A surface rich in lysine and arginine poses a double problem for a binder. Its charges are comfortable in water and costly to bury, while its hydrocarbon, from leucines and from the stems of those same basic side chains, rewards only a close fit. Such a surface is found on translation initiation factor IF-3 from Mycoplasmopsis, the target here, and the binder facing its largely helical site is a nanobody of 116 residues. All structures and outcomes are computed rather than measured, with the effect of each swap inferred from a model of the complex.

The target, possibly one domain of the protein: MDYGKFKYDRKKKQKEIKEKQTNVQNREVRLTPLIGENDLMVKSKKAREFLLKGDRIKVSLKLRGREIGRKDLGLATLEKFFKTLEDIAEITKEAKLVNDRFLDMNLQPNKQKIAKYLKELNSDKQKEAKEGENNAKDEN

The starting nanobody: EVQLVESGGGLVQAGGSLRLFCAASGFPVSNHAMAWLRQAPGKRREWVALIINGRNISYADSVKDRFTISRDNAKNTVSLQMNSLKPEDTAIYFCARIGEGLDLLWGQGTQVTVSS

Backbone model:
């Protein structure tokens, strides 16, 4: 009796999900070679929000003035920035100089890394959460 | 106030199906990766399914091809369709939001009991 209606609802929902699978947005995050640590982490937080929504990111680092001769500094800053995201993201295009003034790098979310974290989190985070025991509530 | 509320649990015979719902308030589910986890009696909480968006969905091996996670942005809900249920699927099922720091916000959970 109820199984037929239930099966119908499942098929309808799967169809709707497939129709919406193309709504990935392309985002841009802009950096400079000498970005301060606080500003880097603000941009990292924004990038993480985009990645956890499933969006793709172009990280664009602009070289200005004397910085144009310091490509190595820009690459180091991009590497530092990616290190703040490597737990959830992967590089799809390595850093590349564009128009002699920009170092561009492309990122996307990596579902396997996030799933691995969730598997490992359960064993370690369950122990940390026991002091405020909350099987149905977040510890934090 | 940010909150997750699970529903749809119950008692079902092995081989049966259930659909769980997770209603979110205080934030749009479209802005976060969302997950289902479960905790069987006497066991640690384990990950079941992850949805980042429609193209980025992952399942634990034990539920692959039997469970389907989905998201309804208009209703601000996440669902878990569970088919071909087994007694080992008996657990409290929790919906979770994954923050940018990979911190989890949990709901209260909904009980699923699969009898043989």
């Amino acid at each position: 009796m109820d199984y037929g209606k239930f099966k119908y609802d499942r098929k309808k929902k799967q169809k709707e999900i497939k129709e919406k699978q193309t709504n990935v947005q392309n985002r841009e995050v802009r950096l400079t070679p000498l970005i301060g640590e606080n500003d880097l982490m603000v941009k990292s937080k924004k990038a993480r929000e985009f990645l956890l929504k499933g969006d793709r990111i172009k990280v664009s680092l602009k070289l200005r003035g004397r910085e144009i001769g310091r490509k190595d500094l820009g690459l180091a800053t991009l590497e530092k920035f990616f290190k703040t995201l490597e737990d959830i993201a992967e590089i799809t295009k390595e850093a590349k100089l564009v128009n002699d003034r920009f170092l561009d790098m492309n990122l996307q979310p990596n579902k396997q890394k996030i799933a691995k974290y969730l598997k490992e989190l359960n064993s370690d985070k369950q122990k940390e959460a026991k002091e405020g025991e909350n099987n149905a509530k977040d510890e934090n | 106030e940010v909150q997750l509320v699970e529903s749809g649990g119950g008692l079902v015979q092995a081989g049966g199906s259930l659909r769980l719902f997770c209603a979110a308030s205080g934030f749009p589910v479209s802005n976060h990766a969302m997950a289902w986890l479960r905790q069987a009696p006497g066991k640690r909480r384990e990950w079941v399914a992850l949805i980042i968006n429609g193209r980025n969905i992952s399942y634990a091996d034990s539920v692959k091809d039997r469970f389907t996670i989905s998201r309804d942005n208009a209703k601000n809900t996440v669902s878990l369709q569970m088919n071909s249920l087994k007694p080992e699927d008996t657990a409290i099922y929790f919906c979770a939001r994954i923050g940018e720091g990979l911190d989890l916000l949990w709901g209260q959970g909904t009980q699923v009991t699969v009898s043989s």

Numbering runs sequentially along each chain and follows no antibody scheme. Each mutant is made from the running best, initially the starting nanobody.

The first mutant, G99T, puts a branched side chain on a CDR3 glycine that only grazes the target's Leu52. The predicted verdict is that the swap is strongly destabilizing for binding. Threonine makes the same faint contact, but the binder shifts and its Leu102 comes against the target's Leu52. The loop may need glycine's compactness or backbone freedom, and Gly99 stays.

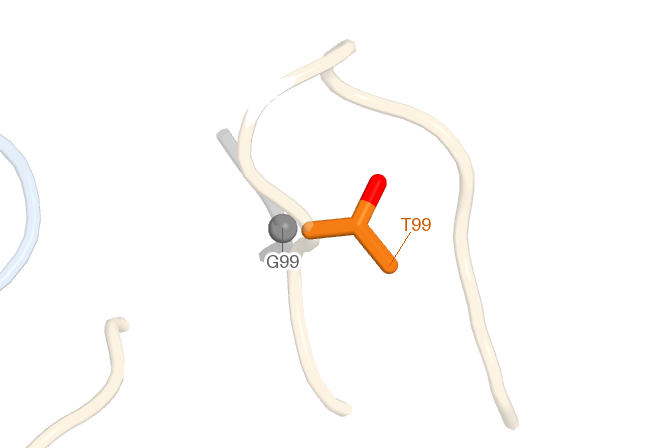
The G99T swap, with no target residue near enough to draw; close-ups show the old side chain in gray, the new in orange and target residues in blue. In every panel, a dashed line is a polar contact in that particular model; only those that persist from model to model count as bonds in the text.

I57V trims a carbon from a CDR2 residue whose backbone hydrogen-bonds to the target's Lys111. In comparison to the running best, this binder shows a large predicted loss of affinity. Valine keeps that bond, yet the pose moves and the binder's Asn53 loses its hydrogen bond to the backbone of the target's Gly54. Isoleucine may help brace the loop, though the contacts do not show how.

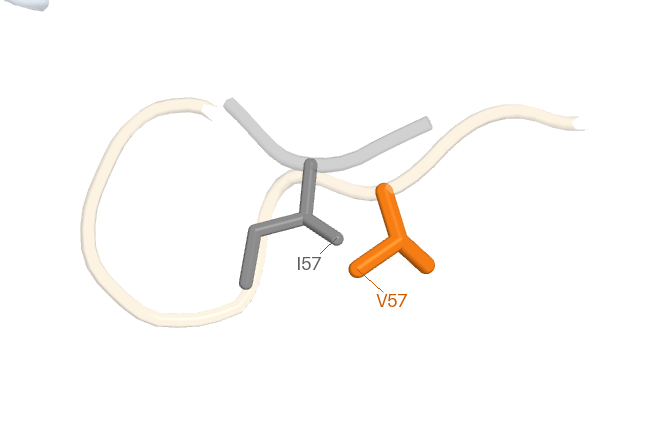
The I57V swap, with no target residue within drawing range.

Another mutant combines I52L, I57V, E100D and L104V. The binder's Ile52 rests against the target's Leu52, Lys111 and Ile114, its Ile57 bonds to Lys111, its Glu100 forms a salt bridge with Lys45, and its Leu104 covers Leu118 and Leu121. Computationally, the mutant binds far less favorably than the running best. It has no reliable placement on the target. I57V is costly even alone, so the other swaps cannot be judged.

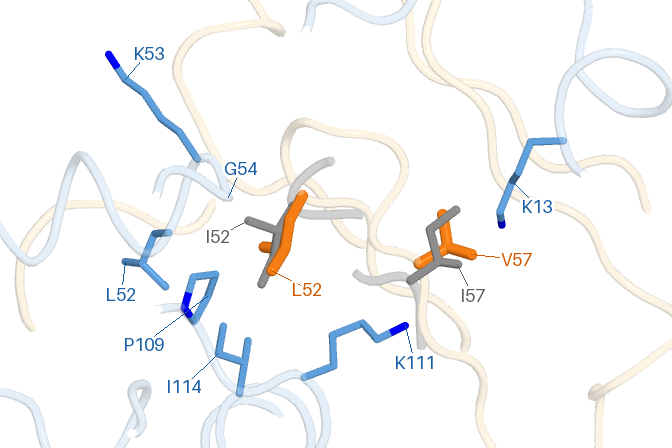
I52L and I57V, with target residues including Leu52, Lys111 and Ile114.

N53T replaces the CDR2 asparagine that hydrogen-bonds to the backbone of the target's Gly54. The swap is predicted to be severely destabilizing, and the model cannot settle on a docked arrangement. Threonine is also polar, but its hydroxyl sits closer to the main chain and probably cannot reproduce the amide's reach and geometry.

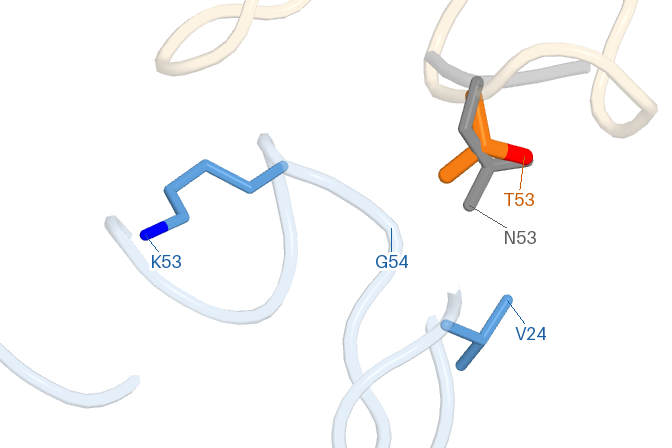
N53T laid onto the earlier design's pose, beside the target's Val24, Lys53 and Gly54.

G101F places an aromatic ring on a CDR3 glycine that just brushes the target's Arg48. Against the running best, this binder shows a predicted gain in affinity. The ring lies against the target's Lys45 and Arg48. The pose also adjusts: the binder's Arg44 replaces its Arg45 against the target's Gln126, and its Arg55 reaches the target's Thr22. Long basic side chains offer a ring both hydrocarbon and possible cation–π attraction, which plausibly explains the gain. This mutant becomes the running best.

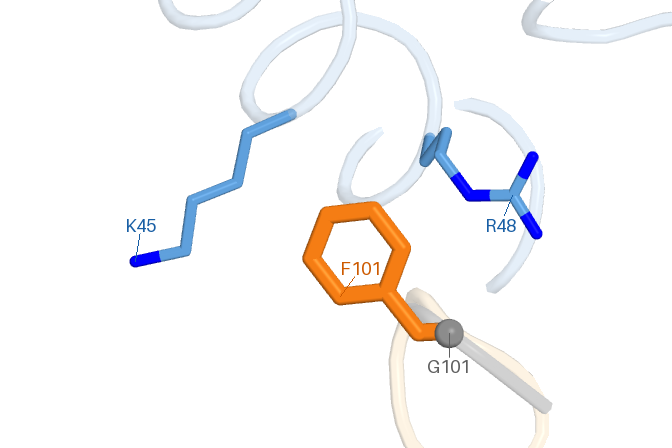
G101F with the target's Lys45 and Arg48.

H32Y enlarges a CDR1 residue in glancing contact with the target's Leu52 and Lys53. Computationally, the mutant binds comparably to the running best. Tyrosine only skims the target's Leu52, and the contact between the binder's Arg44 and the target's Gln126 lapses. Neither ring seems to contribute much, and histidine is retained.

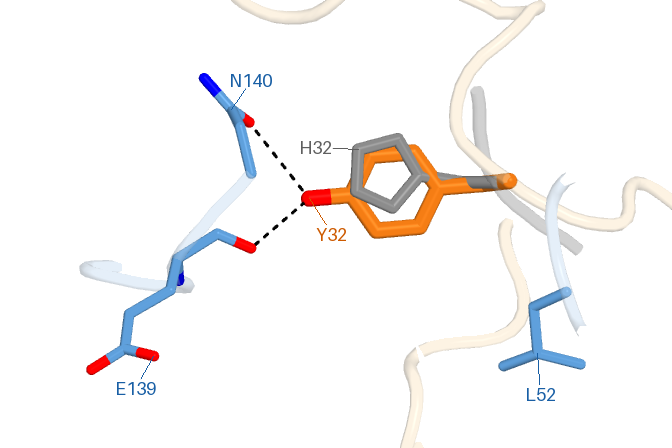
H32Y with the target's Leu52, Glu139 and Asn140.

N31I, N53Q, E100W and L102R arrive together. The binder's Asn31 leans on the target's Lys53, its Asn53 bonds to Gly54, and its Glu100 pairs with Lys45. Its Leu102 nestles against the target's Ile88 and Tyr117, with a hydrogen bond from its backbone to that tyrosine. The set is predicted to be highly destabilizing, and no dependable complex emerges. Losing a salt bridge and bringing arginine to a hydrophobic patch could both hurt, but no swap is isolated.

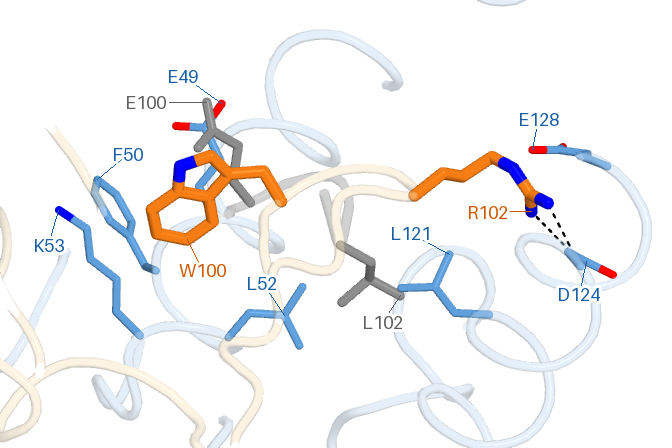
E100W and L102R, with target residues including Glu49, Leu52, Lys53 and Leu121.

A further mutant carries L50G, N56D, G99P and F101W. In the running best, the binder's Leu50 sits against the target's Lys111, Ile114 and Ala115, and its Phe101 against Lys45 and Arg48. Its Asn56 lightly touches the target's Pro109 and Lys111, and its Gly99 grazes Leu52. By comparison, the mutant shows a steep predicted loss of affinity, with its position left uncertain. Stripping away a leucine and stiffening a glycine are both plausible causes.

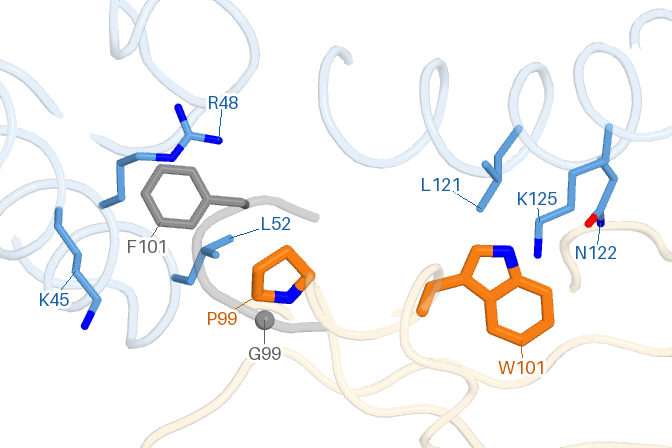
F101W and G99P laid onto the earlier design's pose, with target residues including Lys45, Arg48 and Leu52.

N31D gives a negative charge to the CDR1 residue lying against the target's Lys53. In the model, this binder does about as well as the running best. Aspartate forms a salt bridge with that lysine, but an exposed ion pair often earns little more than it costs in lost hydration. The swap is set aside.

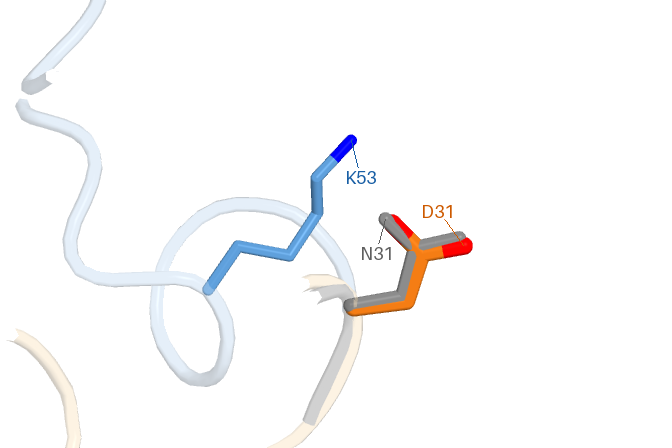
N31D and the target's Lys53, with the old binder laid onto the new pose.

A35P, N53Y, S58E and L104I form one mutant. The binder's Ala35 is marginally in touch with the target's Leu118, and its Ser58 with Lys111 and Ala115, while its Asn53 bonds to Gly54 and its Leu104 covers Leu118 and Leu121. The predicted verdict is strongly destabilizing, with no trustworthy pose. Loss of the asparagine might suffice, as N53T suggests, and proline could also disturb the strand it enters.

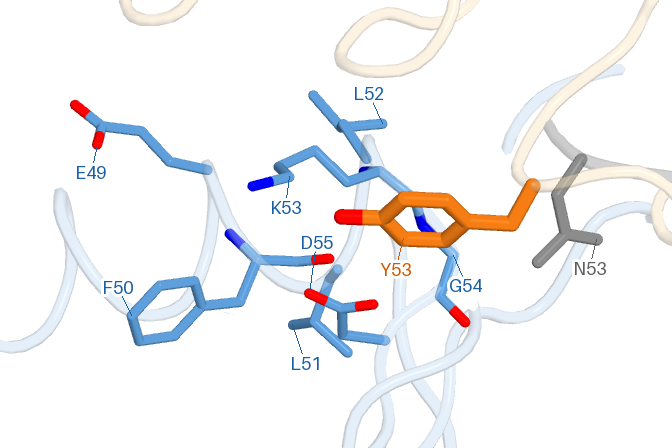
N53Y laid onto the earlier design's pose, beside the target's stretch from Glu49 to Asp55.

The combination of L50G, N53G, F101L and L104I alters the binder's contacts with the target's Ile114 and Ala115, Gly54, Lys45 and Arg48, and Leu118 and Leu121, respectively. Relative to the running best, it shows a large predicted drop in affinity and cannot be placed with assurance. The glycines remove whole contacting side chains, which could mask any effect of the milder swaps.

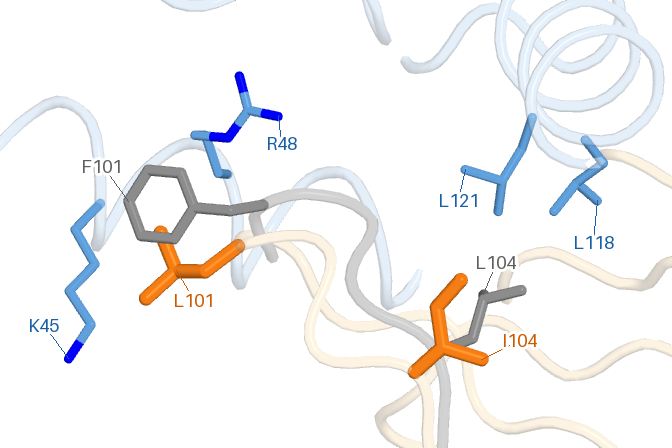
L104I and F101L laid onto the earlier design's pose, with the target's Lys45, Arg48, Leu118 and Leu121.

L102Y swaps the CDR3 leucine that meets the target's Ile88 and Tyr117. Computationally, the mutant binds much less favorably than the running best. Tyrosine spreads across the target's Asp87, Ile88, Ile114 and Tyr117 and hydrogen-bonds to the backbone of Asp87, but the bond from the binder's backbone to Tyr117 is gone. The larger ring may lever the loop out of place, so that broader contact means a poorer fit.

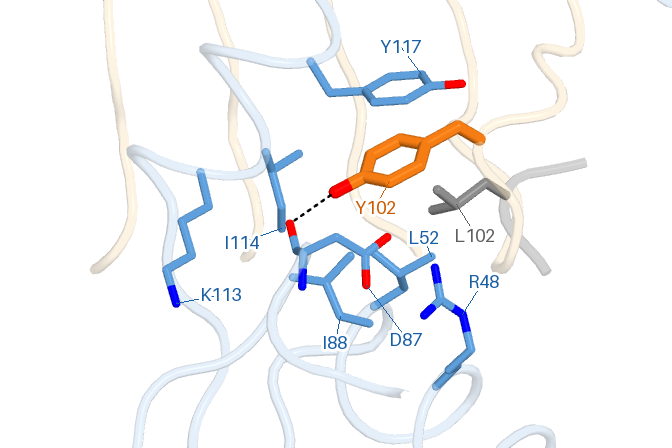
L102Y with target residues including Asp87, Ile88, Ile114 and Tyr117.

L50E introduces a carboxylate where the binder's leucine meets the target's Lys111, Ile114 and Ala115. The swap is predicted to be deeply destabilizing, leaving no credible docking. Despite the nearby lysine, the charge would probably have to shed its water against a mostly nonpolar helix face.

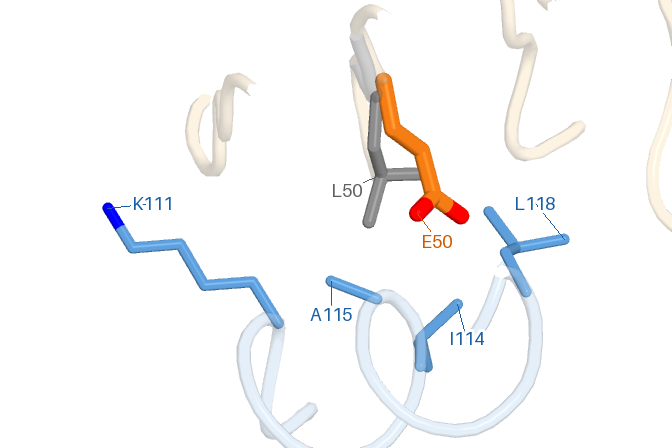
L50E laid onto the earlier design's pose, with the target's Lys111, Ile114, Ala115 and Leu118.

R55T shortens and neutralizes a CDR2 residue resting on the target's Thr22. In comparison to the running best, the binder shows essentially no change in predicted affinity. Threonine merely brushes the target's Val24 and Lys111, and the binder's Arg44 again leaves the target's Gln126. These contacts appear dispensable, and Arg55 remains.

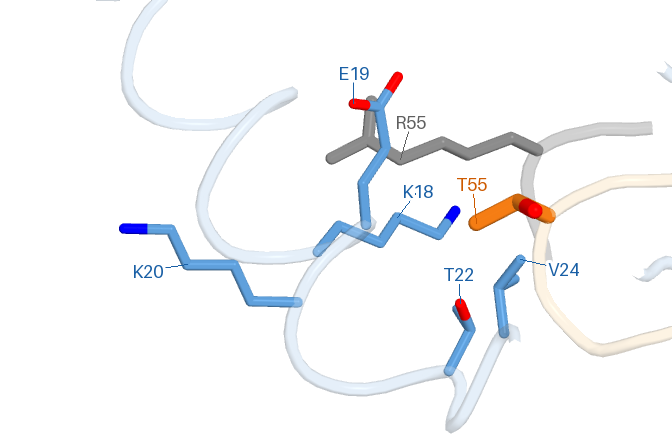
R55T with target residues including Thr22 and Val24.

L102I moves the branch point of the binder side chain that meets the target's Ile88 and Tyr117. Computationally, the mutant binds far worse than the running best, and its pose is unresolved. Isoleucine matches leucine in size and hydrophobicity, so this result, together with tyrosine's, points to a requirement for leucine's particular shape.

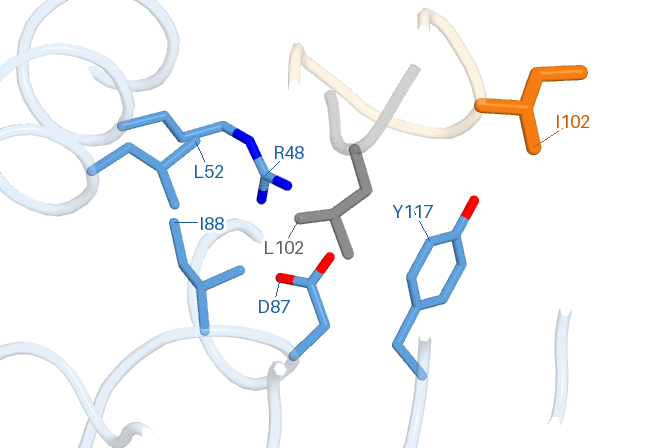
L102I laid onto the earlier design's pose, with target residues including Ile88 and Tyr117.

N31D returns alongside S58A, E100P and D103E. The binder's Asn31 touches the target's Lys53, its Ser58 grazes Lys111 and Ala115, and its Asp103 has no lasting partner. Its Glu100 pairs with the target's Lys45 and bonds through its backbone to Arg48, but also lies near the like-charged Glu49. The predicted verdict is stabilizing for binding, and this mutant becomes the running best.

Asp31 now forms a salt bridge to the target's Lys53, Ala58 skims the target's Ala115, and Glu103 remains unengaged. Pro100 gives up the salt bridge but keeps the backbone bond to the target's Arg48 and sits against Glu49. Proline may relieve repulsion and preorganize CDR3. N31D is neutral alone, but the gain cannot be assigned to any one swap.

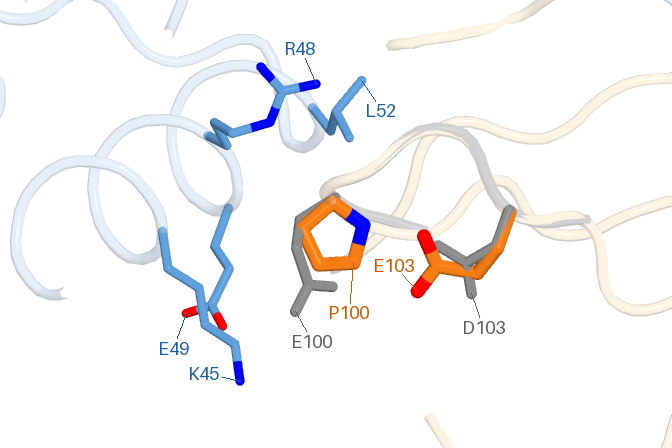
E100P and D103E with the target's Lys45, Arg48, Glu49 and Leu52.

I52T makes a smaller, polar residue of the CDR2 isoleucine lodged against the target's Leu52 and Lys111. Beside the running best, this binder shows a large predicted loss of affinity. Threonine only grazes the target's Leu52, Lys53 and Gly54. The binder's Leu50 parts from the target's Leu118, although its Asn53 gains contact with Val24. Isoleucine's nonpolar bulk probably fills a space that threonine cannot.

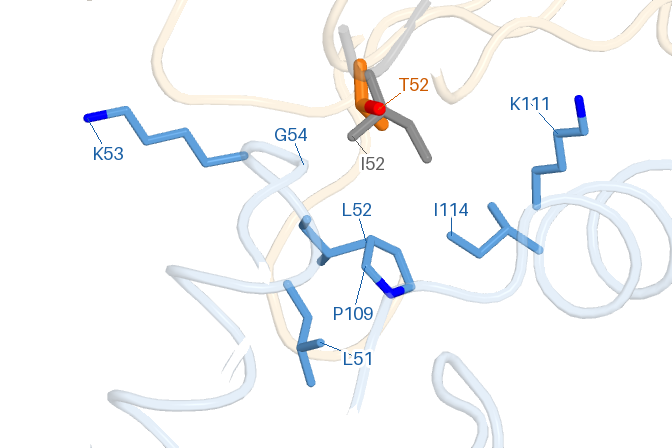
I52T with target residues including Leu52, Lys53, Gly54 and Lys111.

The overall best therefore carries N31D, S58A, E100P, G101F and D103E. It is predicted to bind far better than the starting nanobody, and its interface is modelled with confidence.

Its sequence: EVQLVESGGGLVQAGGSLRLFCAASGFPVSDHAMAWLRQAPGKRREWVALIINGRNIAYADSVKDRFTISRDNAKNTVSLQMNSLKPEDTAIYFCARIGPFLELLWGQGTQVTVSS

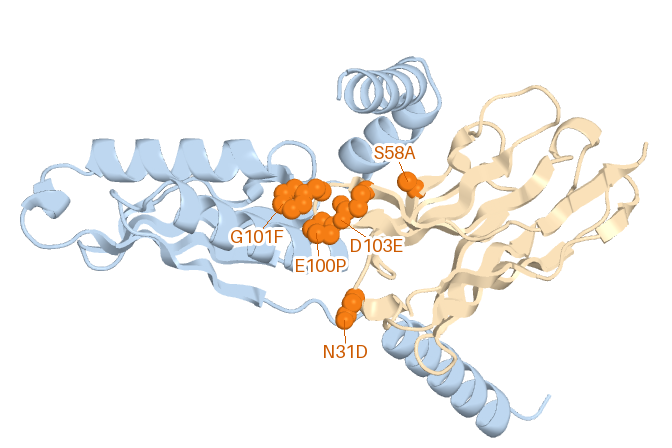
The whole final complex, with the target in pale blue, the binder in pale orange and the side chains that differ from the start as orange spheres.

The predictions favor a binder that covers this target's hydrocarbon with closely fitted nonpolar side chains. The binder's Trp47, Leu50, Ile98 and Leu104 line the target helix around Ile114, Ala115, Leu118 and Leu121, though only Leu50 is tested alone. Binder position 52 prefers isoleucine against the target's Leu52 and Lys111, position 102 prefers leucine against Ile88 and Tyr117, and position 101 benefits from phenylalanine against Lys45 and Arg48. The polar anchors are Asn53, reaching the backbone of the target's Gly54, and main-chain hydrogen bonds from binder residues 33, 57, 100 and 102 to the target's Leu52, Lys111, Arg48 and Tyr117, respectively.

Salt bridges appear optional in these models, and binder positions 31, 32 and 55 tolerate the single swaps tried. The predictions argue against charge at binder position 50, a small polar residue at 52, and replacing Asn53 or Gly99. They also warn against seemingly conservative swaps at Ile57 and Leu102, where exact shape appears to matter more than chemical class.